Scientist: The site centres on a glutamate that lies on a strand close to an arginine. The target is a cupin domain-containing protein from Microbacteriaceae, possibly just one domain of it: MTELNSHLLDIATAELAPSPAPARIVSGDPTCKEKVIVDTGSLEIGVWEVTPGVFDSVKHDIGEVVQFVSGAGRIEHPDGTVSPIAAGVVVEFLPGWTGTWYIEETTRKLYTIYKTAPAQA

The binder is an antibody Fv, with heavy (HC) and light (LC) chains each numbered sequentially: VH: EVQLQQSGPGLVKPSQTLSLTCAISGDSVSNPFTYWNWIRQSPSRGLEWLGRTLLFLGVVNDYAVSVKSRITINPDTSKNQFSLQLNSVTPEDTAVYYCARDSLIETGTVYLYVLDVWGQGTMVTVSS VL: QAVVTQPASVSGSPGQSITISCTGTSSDLGAGSYISWYQQHPGKAPKLIIYENSERASGISYRFSGSKSGNTASLTISGLQAEDEANYYCSSLYLERSFGGGTKVTVL

Predicted complex (target, then binder):
Amino acid sequence: MTELNSHLLDIATAELAPSPAPARIVSGDPTCKEKVIVDTGSLEIGVWEVTPGVFDSVKHDIGEVVQFVSGAGRIEHPDGTVSPIAAGVVVEFLPGWTGTWYIEETTRKLYTIYKTAPAQA
Amino acid sequence: EVQLQQSGPGLVKPSQTLSLTCAISGDSVSNPFTYWNWIRQSPSRGLEWLGRTLLFLGVVNDYAVSVKSRITINPDTSKNQFSLQLNSVTPEDTAVYYCARDSLIETGTVYLYVLDVWGQGTMVTVSS
Amino acid sequence: QAVVTQPASVSGSPGQSITISCTGTSSDLGAGSYISWYQQHPGKAPKLIIYENSERASGISYRFSGSKSGNTASLTISGLQAEDEANYYCSSLYLERSFGGGTKVTVL
Repeated sequence: MTELNSHLLDIATAELAPSPAPARIVSGDPTCKEKVIVDTGSLEIGVWEVTPGVFDSVKHDIGEVVQFVSGAGRIEHPDGTVSPIAAGVVVEFLPGWTGTWYIEETTRKLYTIYKTAPAQA
Repeated sequence: EVQLQQSGPGLVKPSQTLSLTCAISGDSVSNPFTYWNWIRQSPSRGLEWLGRTLLFLGVVNDYAVSVKSRITINPDTSKNQFSLQLNSVTPEDTAVYYCARDSLIETGTVYLYVLDVWGQGTMVTVSS
Repeated sequence: QAVVTQPASVSGSPGQSITISCTGTSSDLGAGSYISWYQQHPGKAPKLIIYENSERASGISYRFSGSKSGNTASLTISGLQAEDEANYYCSSLYLERSFGGGTKVTVL
């Protein structure tokens, strides 16, 4: 009988390690922390946290699904719509997405990142 | 009730700087959910968005590509107003200039910005 | 270069319905962009009438309706009245806010 693997983690309070700041900071001095839970090479699940600030973000060859654990702010999408940041909110970023994050209060997310296959010739 | 009152000179010489001010009542220039915009209108180009400013832990500005090298928009929290400066003007900059509030409106699970309050307009002529 | 295009003019008789089109000049504006509509009477500032393709702004008559299909948005004015004579502009928020060239509505 195969035992099931589980990652028993309280994502609201888990200790995170420093990670690189956002590459394109617009306002403030946001800093980031992260803990990777699952990494198969094509799929990554983890916890990420950012302090207040405004920054641009790009999803080149990856998609991302995010559930916000805590925080406040908003995300501006390229189609002109805005998603709120709050506990329980889910946002999906399709590959190629670009947009701007406005972090009002330190924000923590559970994320799932997946890589797309290269475009077929 | 939110109102926008514009002021500034209506005649500017070529190569000079166009400067306009928009005073806000009923809202704050430092409202972190509101962009403050400048838009102009001429017979040849119609309505043209120039740029916007937001105060969110600092000044966040977006400028139209067509004027990005010449434009500056500044909020002034002490006077509750925001300004437009457009450098090196030519007769092609002759237009009616409007300031406008970009209000964030909830639409189901997302929000959308709309220009819901406009200033009265300022005719600016660029002529020698 | 304009991101969206509109006809220069549309006319109708009192009581008729008219439609103003707003077509994206780039495929990126099609399914992924939200369109707003503004009404402007001579000498006045523009006034928001429709946002999110089809939502009427507060206080706007039910005679105004909006829709979007593919790369084209439409503003329809039913029961045309003299006070509807104005210029109408569509606006897109895709990447950078832009306006159409405007449509002059004439009530015959």

How do they meet?

Colleague: That glutamate, the target's E76, forms a salt bridge with HC R52 and hydrogen bonds with HC Y35 and HC Y113. CDR-H2 covers the target around Y102, CDR-H3 runs along V82, and CDR-L3 meets the P78 loop. All structures and binding changes here are computed predictions, not observations.

Scientist: The first step is HC L112S, in CDR-H3. What does the leucine touch?

Colleague: It rests against the target's T81. The modelled interface deteriorates sharply, and the variant has no reliable pose. Serine is probably too small and polar to cover the threonine or support the loop.

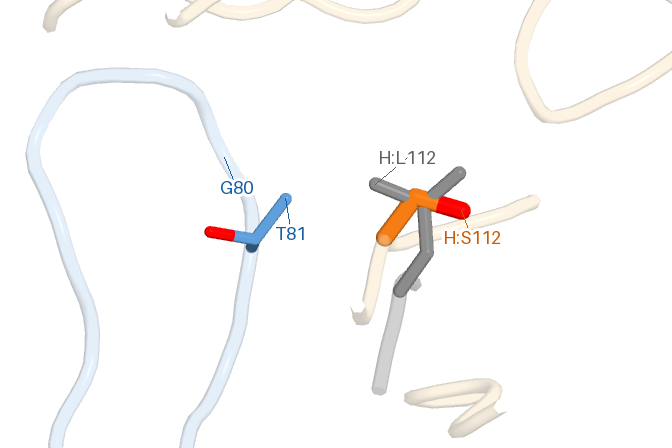
HC L112S overlaid on the earlier pose near G80 and T81, with the old side chain gray, the new one orange and target residues blue. Dashes in these pictures mark polar contacts in a single prediction; a bond that most other predictions lack is treated as absent in the text.

Scientist: What about LC Y94D, in CDR-L3?

Colleague: The tyrosine lies against the target's P78. The swap is strongly disfavored by the calculation, leaving the binding position uncertain. Aromatic rings sit well on proline, whereas aspartate may both lose that fit and repel the target's nearby D79.

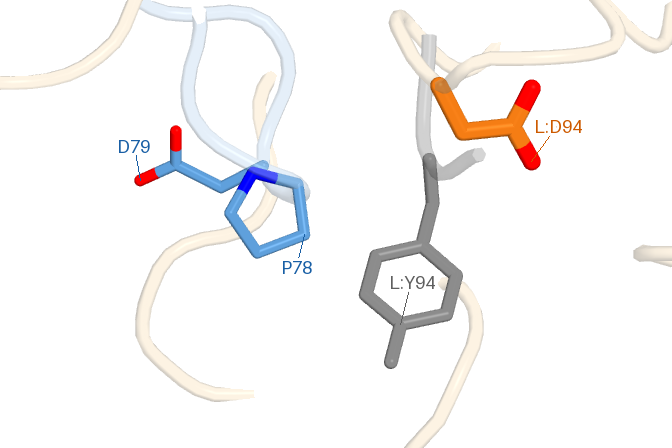
LC Y94D overlaid on the earlier pose, beside target P78 and D79.

Scientist: And HC F56Y, in CDR-H2?

Colleague: The phenylalanine nestles among the target's V54, R74, Y102, I103 and E104, and its backbone hydrogen-bonds to S27. Predicted affinity decreases steeply, with no dependable pose. Perhaps the added hydroxyl finds neither room nor a partner there.

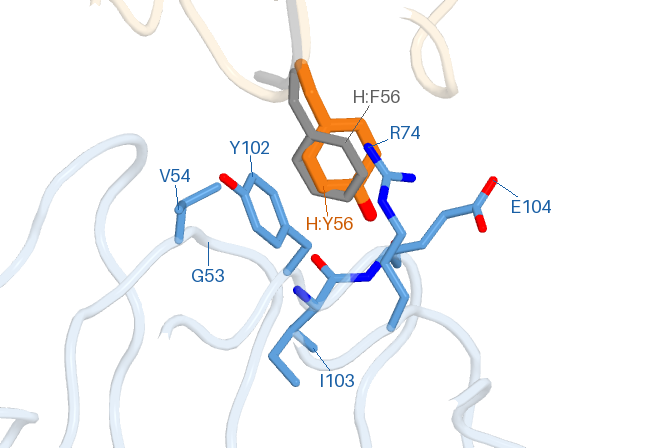
HC F56Y overlaid on the earlier pose, among target G53, V54, R74, Y102, I103 and E104.

Scientist: Suppose HC L112W comes with LC L95P.

Colleague: HC L112 touches the target's T81, while LC L95 leans on P78 and shares a backbone hydrogen bond with it. The pair is predicted to be very harmful, and no pose stands out. Tryptophan may crowd the site, and proline lacks a backbone NH to donate, but their effects can't be separated.

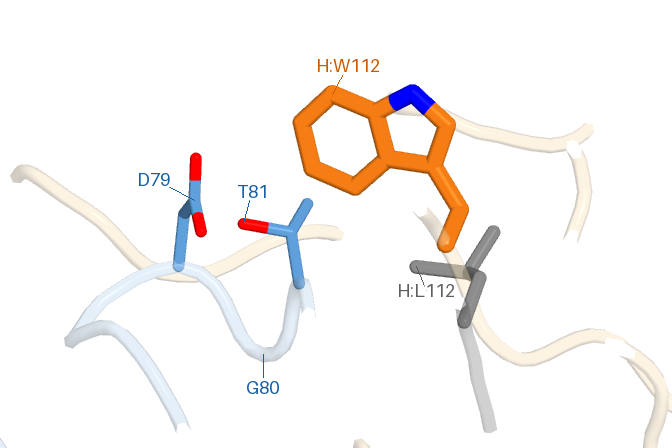
HC L112W near target D79, G80 and T81.

Scientist: How does HC L112S fare alongside LC L93E?

Colleague: Besides HC L112 on the target's T81, this replaces a leucine that only grazes P78, D79 and G80. The modelled interface deteriorates badly, without a trustworthy pose. The serine does that alone, so we learn little about the glutamate.

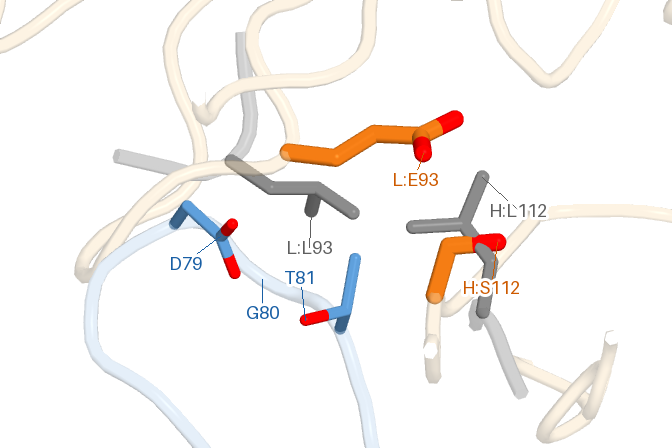
LC L93E and HC L112S overlaid on the earlier pose, near target D79, G80 and T81.

Scientist: Next is HC P32V with LC L93F.

Colleague: HC P32, in CDR-H1, hydrogen-bonds through its backbone to the target's R74, and LC L93 skims the P78 loop. Predicted affinity increases, and this becomes the working design. Valine keeps the backbone bond, while phenylalanine settles onto P78 and G80. A flat ring plausibly suits the surface a glycine leaves exposed, though either swap could supply the gain.

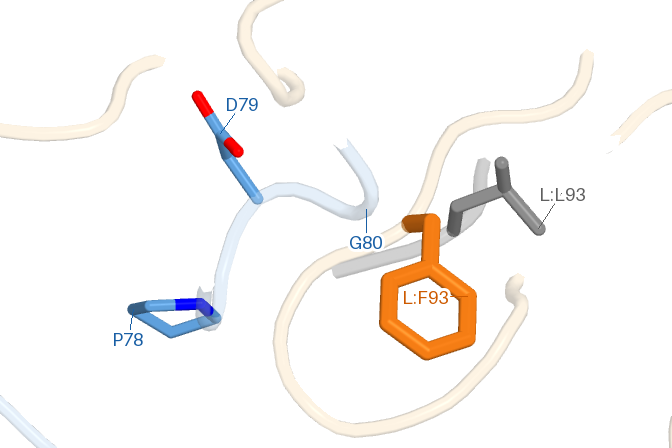
LC L93F beside target P78, D79 and G80.

Scientist: From there, what does HC L57T do?

Colleague: This CDR-H2 leucine sits against the target's P52. The calculation heavily disfavors the swap and can't place the binder with confidence. Threonine, shorter and more polar, probably covers the proline poorly.

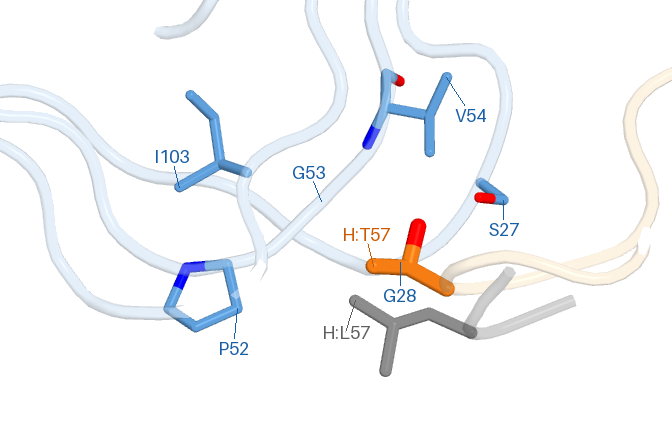
HC L57T overlaid on the earlier pose, near target S27, G28, P52, G53, V54 and I103.

Scientist: And HC Y111S, in CDR-H3?

Colleague: The tyrosine lies across the target's V82 and P84, and its backbone pairs with that of V82. The swap is predicted to be harmful. The binder adopts a different pose, with serine only brushing the target's A23 and V58. The ring may be what holds the backbone pairing in place.

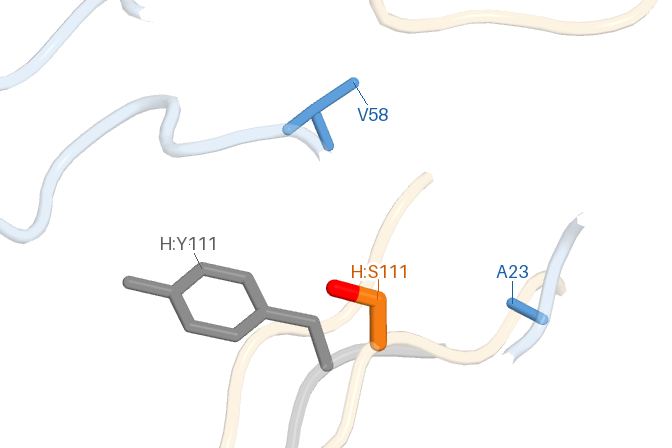
HC Y111S near target A23 and V58, with the old binder overlaid on the new pose.

Scientist: What happens with HC L57D?

Colleague: Again we replace the leucine on the target's P52. Predicted affinity decreases greatly. Aspartate makes only glancing contact with S27, G28, P52 and G53. Together with the threonine result, that suggests this spot needs nonpolar reach.

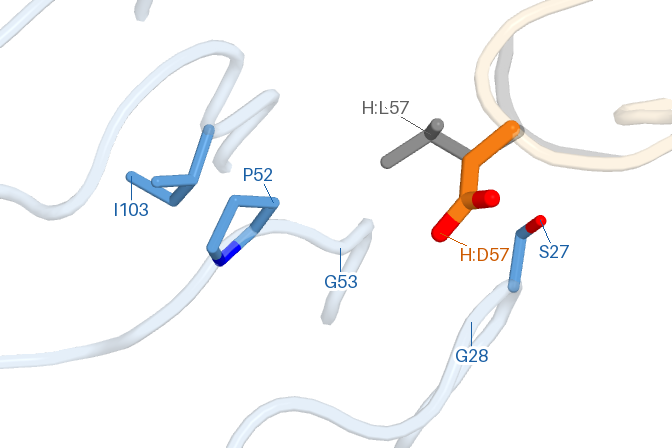
HC L57D near target S27, G28, P52, G53 and I103.

Scientist: Consider LC F93L with LC Y94A.

Colleague: LC F93 covers the target's P78 and G80, and LC Y94 also touches P78. The modelled interface deteriorates severely, and no convincing pose remains. Removing both rings probably leaves that loop with too little to rest against.

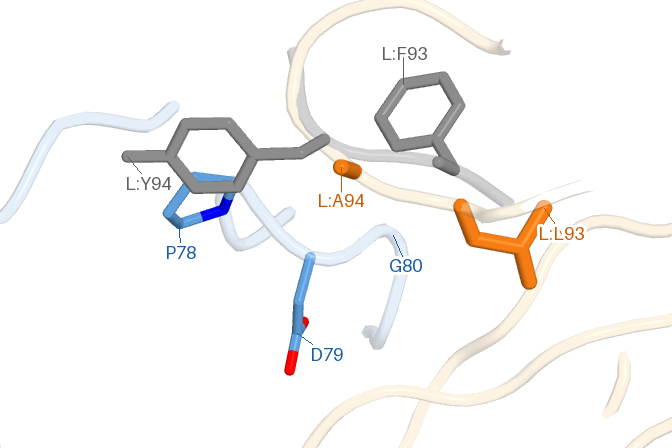
LC F93L and LC Y94A overlaid on the earlier pose, beside target P78, D79 and G80.

Scientist: How about HC L54F?

Colleague: This CDR-H2 leucine contacts the target's Y102. The swap is strongly disfavored by the calculation. Phenylalanine still reaches Y102, but HC Y113 no longer presses against E76. The extra bulk may disturb the arrangement around the glutamate.

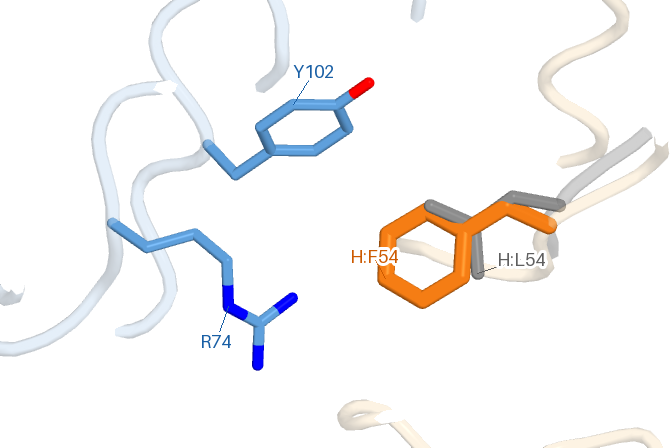
HC L54F beside target R74 and Y102.

Scientist: And HC Y111W?

Colleague: That is the tyrosine over the target's V82 and P84, backbone-bonded to V82. The modelled interface improves, and the swap joins the working design. Tryptophan keeps the same partners and the bond, so the contacts alone don't explain the gain. Its broader ring probably covers this nonpolar patch more fully, which also fits the serine result.

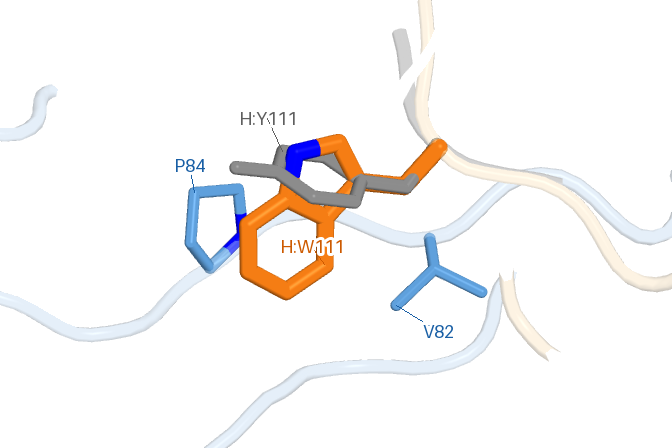
HC Y111W beside target V82 and P84.

Scientist: What does LC S33Y do, in CDR-L1?

Colleague: The serine scarcely reaches the target's D79. The swap is predicted to be harmless but no help, so the working design stays as it is. Tyrosine finds no lasting partner, although HC V110 gains contact with T81. This position seems peripheral.

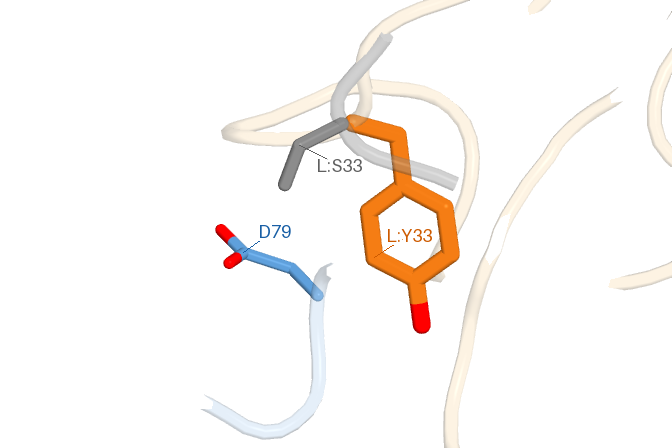
LC S33Y near target D79.

Scientist: Now HC F56A.

Colleague: In the working design, this ring touches the target's V54, Y102, I103 and E104, with the backbone bonded to S27. Predicted affinity decreases sharply. Alanine retains only Y102, and a new contact between HC L57 and G53 doesn't compensate. With tyrosine disfavored too, the space seems to need a large side chain without a polar tip.

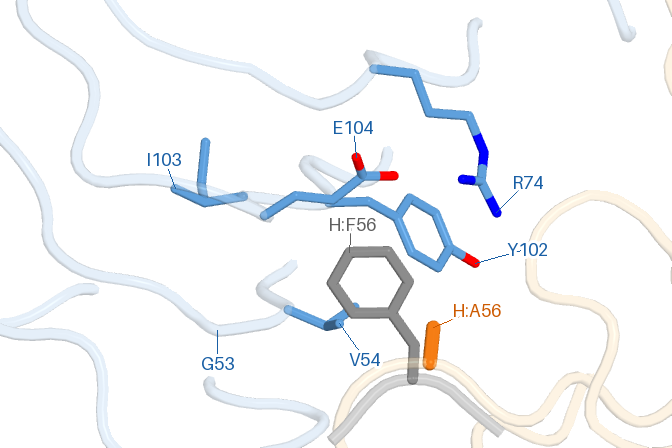
HC F56A among target G53, V54, R74, Y102, I103 and E104.

Scientist: What about HC G58Y, in the same loop?

Colleague: The glycine's backbone hydrogen-bonds to the target's S27. The swap is predicted to be very harmful. Tyrosine lies against S27 and G28, and HC F56 picks up R74, but both binder residues lose their backbone bonds to S27. Glycine probably permits a loop shape that a bulky residue disrupts.

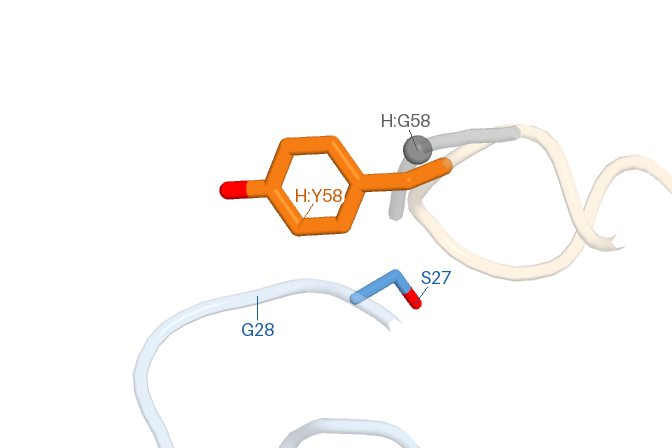
HC G58Y beside target S27 and G28.

Scientist: And LC F93L with LC Y94H?

Colleague: At this point LC F93 rests on the target's G80, and LC Y94 on P78 and D79. The pair is disfavored by the calculation. Both replacements only skim the loop. HC V110 gains T81, but HC Y35 loses its hydrogen bond and close fit with E76, and HC V60 loses Y102. Smaller side chains here may let the whole binder shift, though neither swap is isolated.

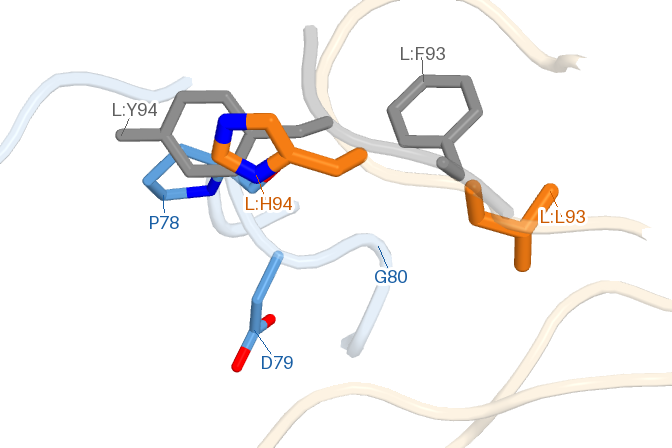
LC F93L and LC Y94H beside target P78, D79 and G80.

Scientist: Which design comes out best overall?

Colleague: The one carrying HC P32V, HC Y111W and LC L93F. Its interface is confidently modelled, and its predicted affinity is far higher than at the start. Its sequence is: VH: EVQLQQSGPGLVKPSQTLSLTCAISGDSVSNVFTYWNWIRQSPSRGLEWLGRTLLFLGVVNDYAVSVKSRITINPDTSKNQFSLQLNSVTPEDTAVYYCARDSLIETGTVWLYVLDVWGQGTMVTVSS VL: QAVVTQPASVSGSPGQSITISCTGTSSDLGAGSYISWYQQHPGKAPKLIIYENSERASGISYRFSGSKSGNTASLTISGLQAEDEANYYCSSFYLERSFGGGTKVTVL

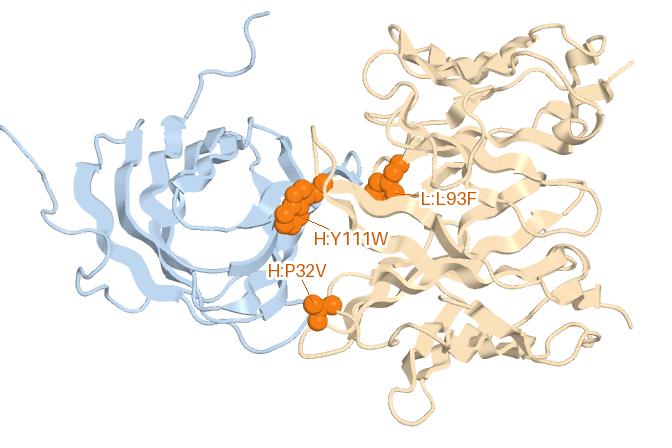
The final complex, with the target pale blue, the binder pale orange and side chains that differ from the start as orange spheres.

Scientist: So what does this target want from a binder?

Colleague: The predictions favor a polar centre with closely fitted nonpolar side chains around it. HC R52, Y35 and Y113 engage the target's E76, though no step varies them directly. In CDR-H2, they favor phenylalanine at 56, leucines at 54 and 57 against the target's Y102 and P52, and glycine at 58 to preserve backbone bonds to S27.

In CDR-H3, they favor a broad aromatic at 111 over the target's V82 and P84, and keeping leucine at 112, although it has no steady target contact in the final design. For the target's P78 loop, they favor phenylalanine at LC 93, seen only together with HC V32, tyrosine at LC 94, and the backbone bond from LC L95.

They disfavor small or polar replacements at these nonpolar contacts, and an acid at HC 57 or LC 94. They also disfavor added bulk at HC 54, 56 or 58, where even one extra hydroxyl at 56 carries a large predicted cost.